# Side-chain replacements in a nanobody against a LytTR-type protein

The target was an HTH LytTR-type domain-containing protein from Bacillales, and the binder was a nanobody.

Target sequence: MHILSVTSCPDGLSGIYNLSVDAVNYMEGDSAQRRVVIYTLTDVFYMPGSIKFWQTALNNSGYAFADIDRNILVNSANVKLLDSDKKEAYFDYEIKKQSQRCGIAFHKYKVHELFIRTFNPDVVIR

Starting nanobody: QVQLVESGGGLVQAGGSLRLSCAASGSDISDNIVGWYRQAPGKQRELVAAIGYGNFKAYADSVKGRFTLSRDNAKNTVYLQMNSLKPEDTAVYYCNVNADDSYWGQGTQVTVSS

Modelled complex:
């Protein structure tokens, strides 16, 4: 339902694109450049600001973006598979060597597993 | 350093209710994940409920529909409202911030009699 105004390059030279929040798999903070890197299944986008600001804005807009590790926000609804041995979240059910993934801080794994199961009950846990 | 104090436990008949409190001092926990855990004698500590940033909440299947989380940021406190209590809910209940295994309080005993 919500749309982000993003760029496809870090310096803004691409101009502005409209990106559905539903397409966002995760975000990574780049505090040195004061921007957020946004990952969809196929593409990378950029917007200004901090992880904390965007987590606040998105979660107050009905989304469940979780800070699963330092500087990483995952869209809980898009996590399709959790690997409990490696403590990793994946955005596809069939996992290959180059599959997009996010590491979950080991001490937070169980809490994030519970949250992700709540917001995506079809998640596979292996 | 965050200090956590659990309270609100006691003895209650099956079907009854209790409200547990997790009061924090030393640091503001309003932006943190707070989890409620319980440990029955001879069993491992288990996560039963968690409240995250932006007040999103999750519950273990064994308590879903009976337990409710809330947060009062002005009091730096998280509450666990436990309704329709069963003897199998008997345990020491602990709260924990950000799943930090180095910080466990004394807990609060909940005993549900049949």
């Amino acid at each position: 339902m919500h749309i982000l105004s993003v760029t496809s390059c870090p310096d803004g030279l691409s101009g502005i694109y409209n990106l559905s929040v539903d397409a966002v798999n995760y975000m990574e903070g780049d505090s040195a450049q004061r921007r957020v890197v946004i990952y969809t299944l196929t593409d990378v986008f950029y917007m200004p600001g901090s992880i904390k600001f965007w987590q606040t804005a998105l979660n107050n807009s009905g989304y469940a973006f979780a800070d699963i590790d330092r500087n990483i926000l995952v869209n809980s609804a898009n996590v399709k598979l959790l690997d409990s041995d490696k403590k990793e979240a994946y955005f596809d059910y069939e996992i290959k060597k180059q599959s997009q993934r996010c590491g979950i801080a080991f001490h937070k794994y169980k809490v994030h597993e519970l949250f992700i199961r709540t917001f995506n009950p079809d998640v596979v846990i292996r | 350093q965050v200090q956590l104090v659990e309270s609100g436990g006691g003895l209650v008949q099956a079907g009854g209710s209790l409200r547990l409190s997790c009061a924090a001092s030393g640091s503001d926990i309003s932006d943190n994940i707070v989890g409620w855990y319980r440990q029955a004698p001879g069993k491992q500590r288990e996560l039963v409920a968690a409240i995250g940033y932006g007040n999103f909440k999750a519950y273990a299947d064994s308590v879903k529909g009976r337990f409710t989380l809330s947060r009062d940021n002005a009091k730096n406190t998280v509450y666990l409202q436990m309704n329709s209590l069963k003897p199998e809910d008997t345990a020491v209940y602990y709260c924990n911030v950000n799943a930090d295994d180095s910080y466990w309080g004394q807990g609060t005993q909940v005993t549900v009699s049949s």

Numbering ran sequentially along each chain, without an antibody scheme. The target's site was mostly helical, with a polar stretch from Lys52 to Asn60 and another stretch mixing basic residues with hydrophobic Val111, Leu114, Phe115 and Phe119.

All structures, and all effects on binding, were computed rather than measured. Each variant was made from the best design so far and compared with it, and only predicted improvements were kept.

## I29L

Binder Ile29, in CDR1, had no lasting contact with the target. Leucine left predicted binding about the same. It made no steady contact either, suggesting a position outside the interface.

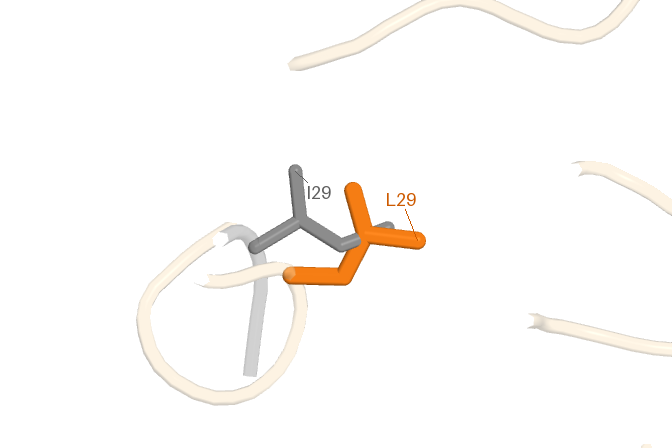
I29L, old side chain gray and new orange; target residues, blue in other close-ups, are too distant to appear. Here and below, any dashes link polar atoms that lie close in one sampled model; a bond that most other predictions lack is treated as absent in the text.

## A99M

In the binder's CDR3, Ala99 grazed target His107, Lys108 and Val111. Methionine was predicted to weaken binding. It brushed only His107, so its long chain apparently found nowhere to settle.

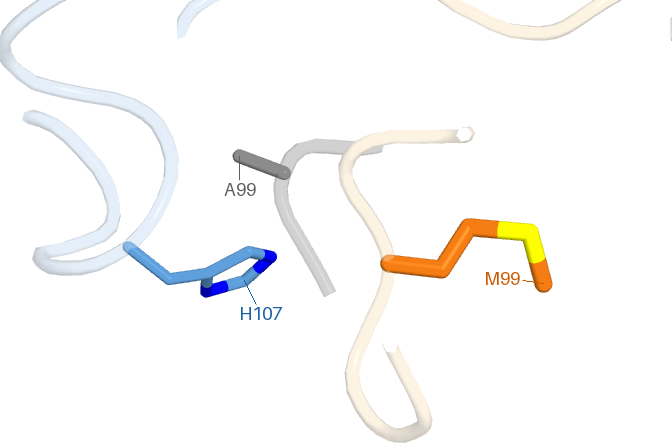
A99M beside target His107.

## Y59W

Binder Tyr59, in CDR2, lightly touched target Leu114 and Thr118. Tryptophan made little predicted difference. Its backbone hydrogen-bonded to Thr118, and binder Asn98 met target Lys108, but binder Ala58 lost its packing against Thr118, perhaps an even trade.

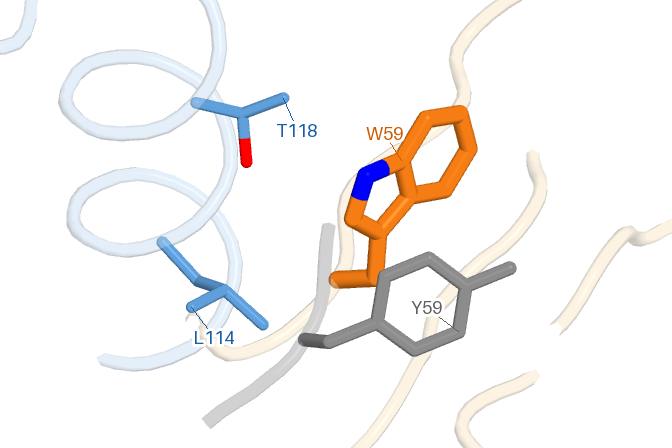
Y59W with target Leu114 and Thr118.

## A50D

Ala50, in the binder's CDR2, rested against target Phe115. With aspartate, the nanobody was far less likely to bind, by the model. No reliable bound arrangement emerged, plausibly because burying a charge against hydrophobic residues strips away its water without compensation.

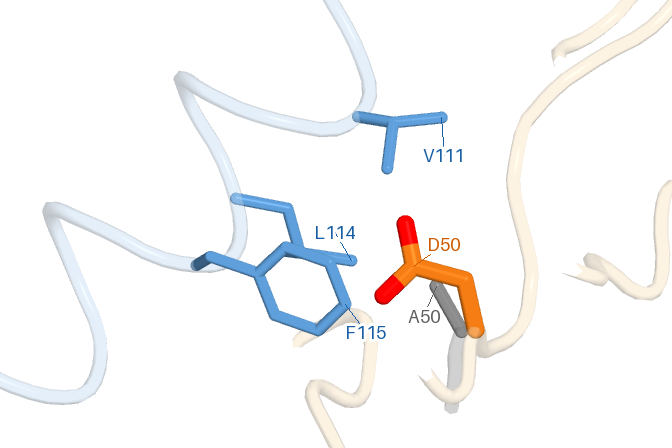
A50D laid onto the earlier pose, with target Val111, Leu114 and Phe115.

## A99I

Binder Ala99, at the fringe of target His107, Lys108 and Val111, became isoleucine. Computed binding hardly moved. Ile99 held no steady contact, while binder Tyr53 gained one with target His112; alanine's light contacts seemed dispensable.

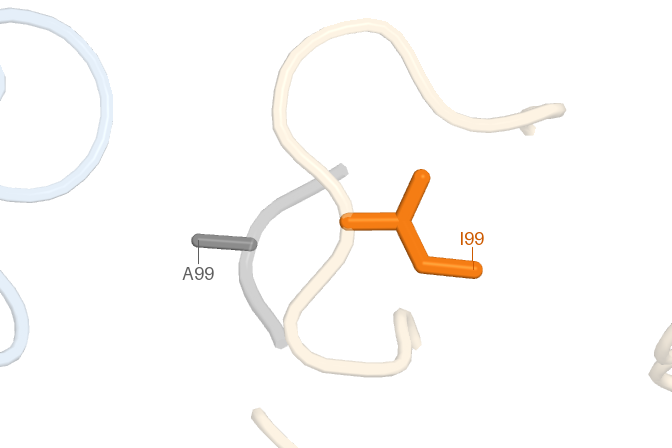
A99I, with no target residue near enough to draw.

## N98R

Asn98, in the binder's CDR3, skimmed target His107 and Lys108. Arginine brought a large predicted loss. The nanobody could not be placed with confidence; a long, positive side chain near Lys108 may have caused repulsion or crowding.

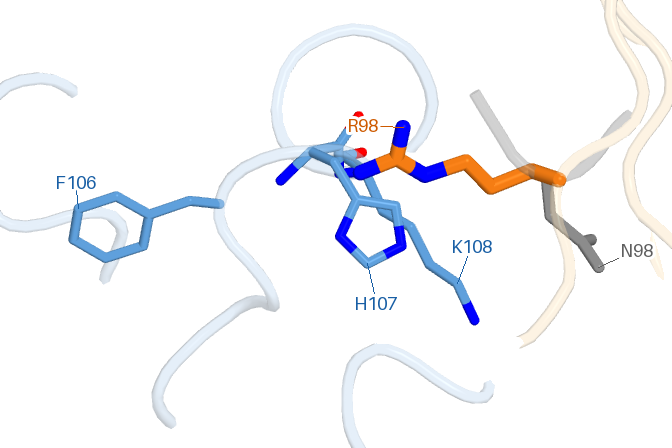
N98R laid onto the earlier pose, with target Phe106, His107 and Lys108.

## Y53F

Binder Tyr53, in CDR2, lay against target Gln55 and Thr56 and hydrogen-bonded to the latter. Phenylalanine was predicted to preserve binding. The ring packed against target Lys52, Gln55 and Thr56 without that bond, implying that the hydroxyl had contributed little.

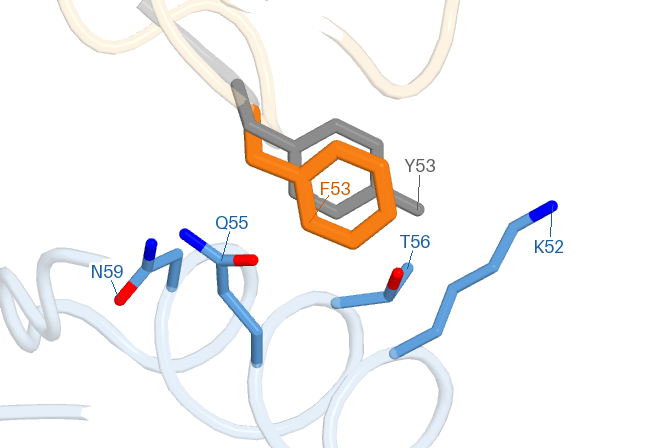
Y53F with target Lys52, Gln55, Thr56 and Asn59.

## F56L

The binder's Phe56, also in CDR2, pressed against target Phe115 and Phe119. Leucine was predicted to stabilize the complex and was carried forward. It retained both partners and added target Ala64, perhaps because a branched chain fitted better than a flat ring. Elsewhere, binder Ala99 gained packing with target Lys108, while binder Ile33 lost it with Phe115.

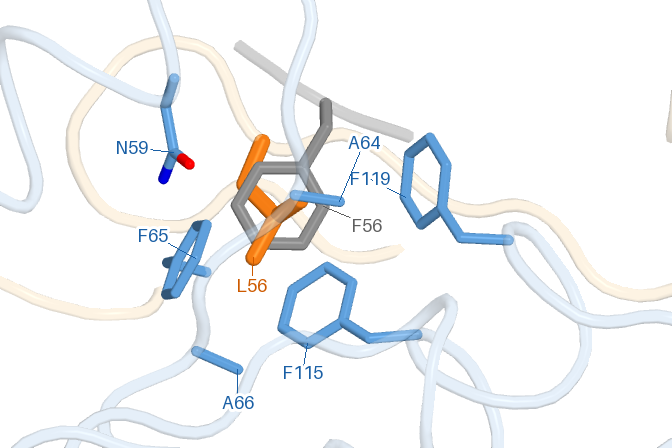
F56L with target Asn59, Ala64, Phe115 and Phe119 among its neighbours.

## A99G

Binder Ala99 now sat against target His107 and Lys108. Glycine was about neutral in the model. Only a faint touch on His107 remained, so the methyl group's packing was probably worth little.

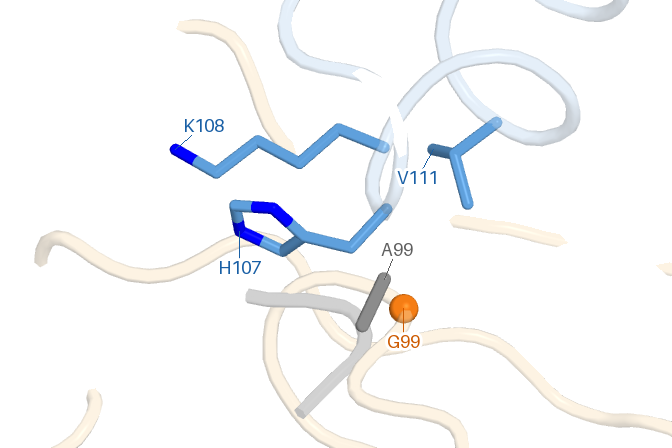
A99G with target His107, Lys108 and Val111.

## A99H

Histidine next replaced binder Ala99, which contacted target His107 and Lys108. This variant was predicted to bind more weakly. His99 merely grazed His107. Glycine had shed the same packing harmlessly, so the ring itself may have suited this basic edge poorly.

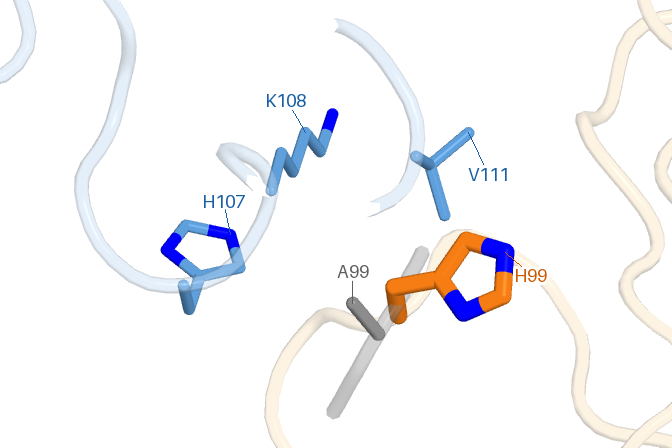
A99H with target His107, Lys108 and Val111.

## I33V

Ile33, in the binder's CDR1, leaned on target Val111. Shortening it to valine left modelled binding essentially unchanged. Val33 only just reached target Val111 and Phe115, while binder Tyr53 picked up target Asp67, possibly compensating.

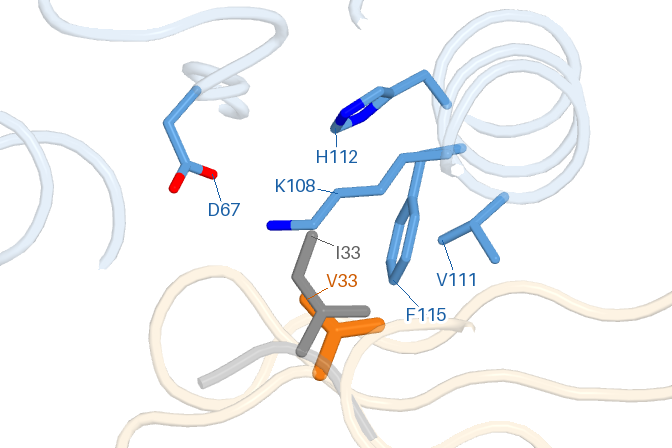
I33V with target Asp67, Lys108, Val111, His112 and Phe115.

## Y53S

Binder Tyr53 now packed against target Lys52, Gln55 and Thr56, hydrogen-bonding to Thr56 and, through the backbone, to target Asn59. Serine gave a predicted gain and joined F56L in the best design so far. Ser53 kept only the Gln55 contact, but binder Asp31 formed a hydrogen bond to Thr56. Removing the ring may have let the loops settle better on this polar surface.

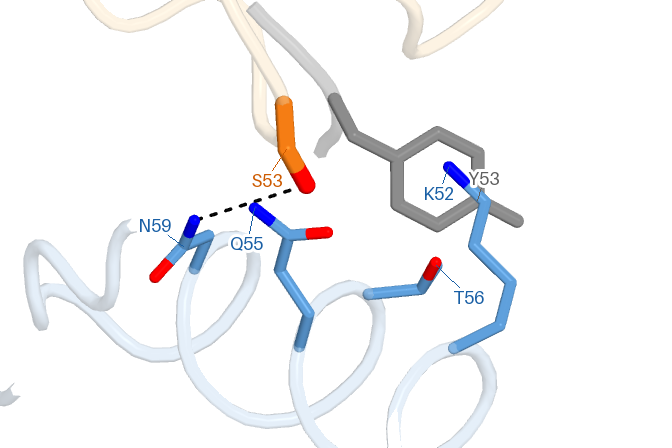
Y53S with target Lys52, Gln55, Thr56 and Asn59.

## S53L

The binder's new Ser53, resting on target Gln55, became leucine. The replacement was predicted to destabilize the complex. Leu53 kept Gln55 and made a backbone hydrogen bond to target Asn59, and binder Leu56 regained packing with target Phe115. However, the bond from binder Asp31 to target Thr56 disappeared, consistent with bulk disturbing the polar fit.

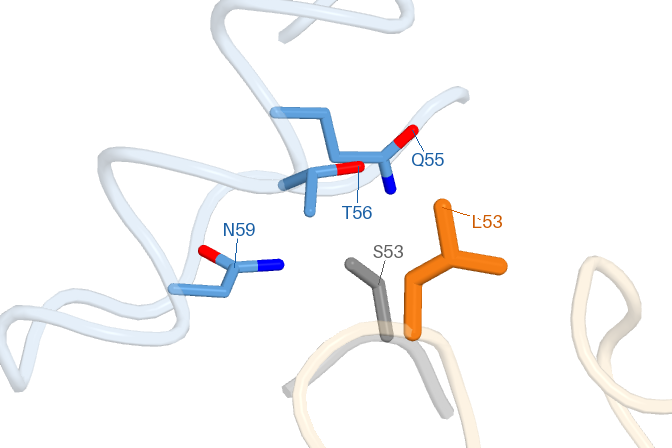
S53L with target Gln55, Thr56 and Asn59.

## A50S

Serine replaced binder Ala50, whose partner was target Phe115. Predicted binding stayed level. Ser50 only brushed target Leu114, and Phe115 packed against binder Leu56 instead of binder Ala58. A small, neutral hydroxyl was apparently easier to accommodate than aspartate's charge.

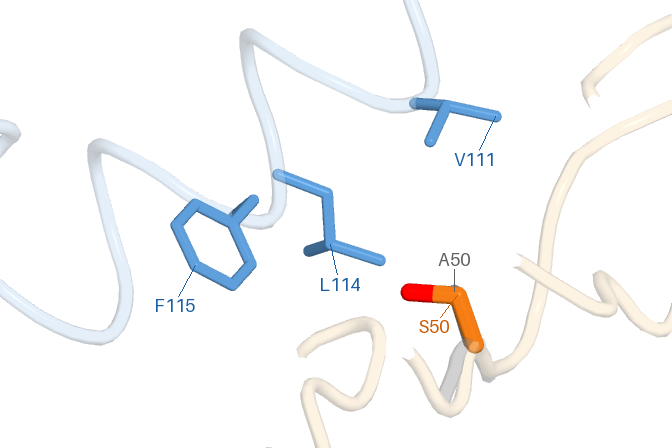
A50S with target Val111, Leu114 and Phe115.

## A50P

Binder Ala50, still against target Phe115, became proline. The model found this variant about equally likely to bind. Pro50 contacted target Val111, Leu114 and Phe115; binder Leu56 gained target Ala66 and Phe115 but lost Asn59. Binder Asp31 traded its bond to target Thr56 for packing against Lys52, and binder Ala99 lost target Lys108. These shifts may have cancelled out.

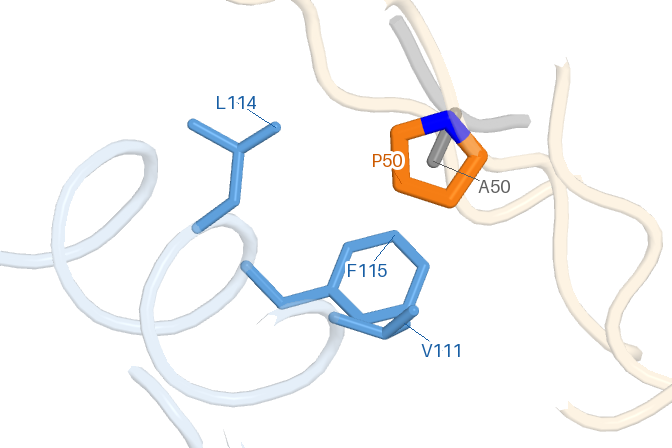
A50P with target Val111, Leu114 and Phe115.

## Y59F

Binder Tyr59 made only glancing contact with target Leu114 and Thr118. Phenylalanine produced no appreciable predicted change. The same light contacts persisted, suggesting that the hydroxyl was unnecessary.

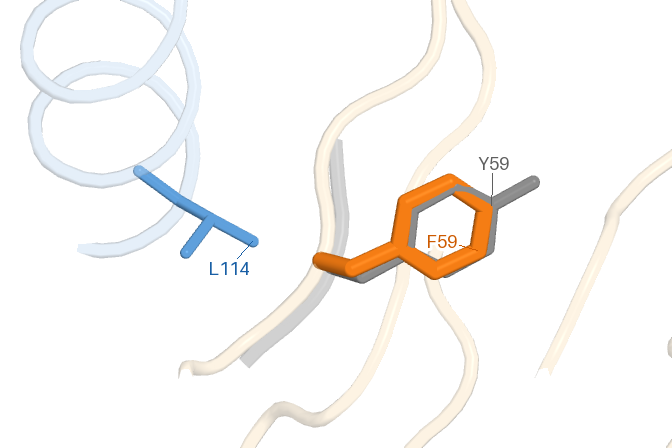
Y59F beside target Leu114.

## G52F

Gly52, in the binder's CDR2, scarcely reached target Phe115. Phenylalanine was predicted to strengthen binding and was kept. Its ring covered target Val111 and Phe115, probably filling space over this hydrophobic patch. Binder Ile33 lost its packing with Val111, as did binder Ala50 and Ala58 with Phe115. Meanwhile, binder Leu56 regained Phe115, and binder Ser53 added a backbone hydrogen bond to target Asn59.

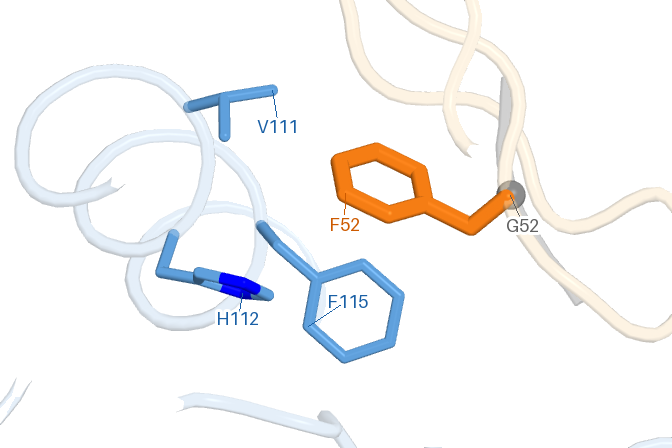
G52F with target Val111, His112 and Phe115.

## L56G

Binder Leu56 nestled among target Asn59, Ala64, Phe115 and Phe119. The glycine variant was predicted to bind far more weakly. Gly56 retained just a trace of contact with Phe115, although binder Ile33, Phe52 and Ala58 gained target Val111, His112 and Phe115, respectively. An emptied hollow, and perhaps a floppier loop, likely outweighed those additions.

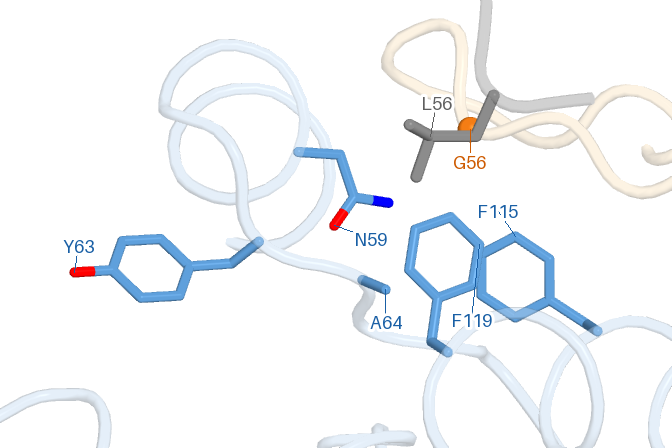
L56G with target Asn59, Tyr63, Ala64, Phe115 and Phe119.

## The final design and the target's preferences

The best design overall combined F56L, Y53S and G52F. By the model, it was far more likely to bind than the starting nanobody, and its interface was predicted with confidence.

Final sequence: QVQLVESGGGLVQAGGSLRLSCAASGSDISDNIVGWYRQAPGKQRELVAAIFSGNLKAYADSVKGRFTLSRDNAKNTVYLQMNSLKPEDTAVYYCNVNADDSYWGQGTQVTVSS

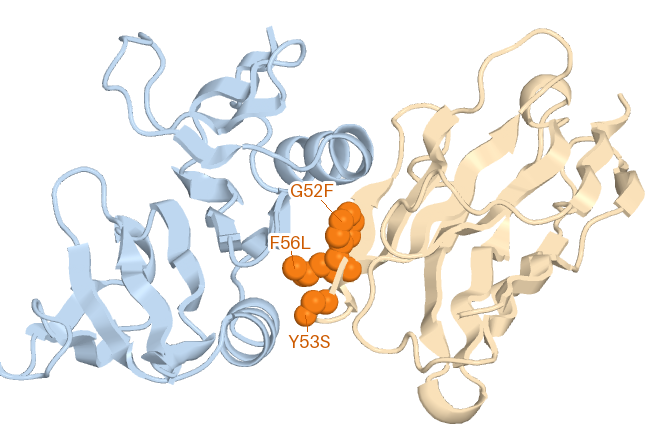
The final complex, target pale blue and binder pale orange, with side chains changed from the start as orange spheres.

The predictions favored hydrophobic cover around target Phe115, mainly from CDR2: an aromatic ring at binder position 52 over target Val111 and Phe115, and leucine at 56 reaching target Ala64 and Phe119. At binder position 53, facing target Gln55 and Asn59, small, polar serine was preferred to tyrosine or leucine.

Around this core, binder Leu47 and Ala58 packed against target Leu114 and its neighbours, and binder Asp61 formed a salt bridge with target Arg117, though none of the three was varied. Binder Ala99 sufficed beside target His107 and Lys108.

In the binder, the predictions argued most strongly against aspartate at 50, arginine at 98 and glycine at 56. They also disfavored methionine and histidine at 99, where the tolerance of isoleucine suggested that size alone was not the cause.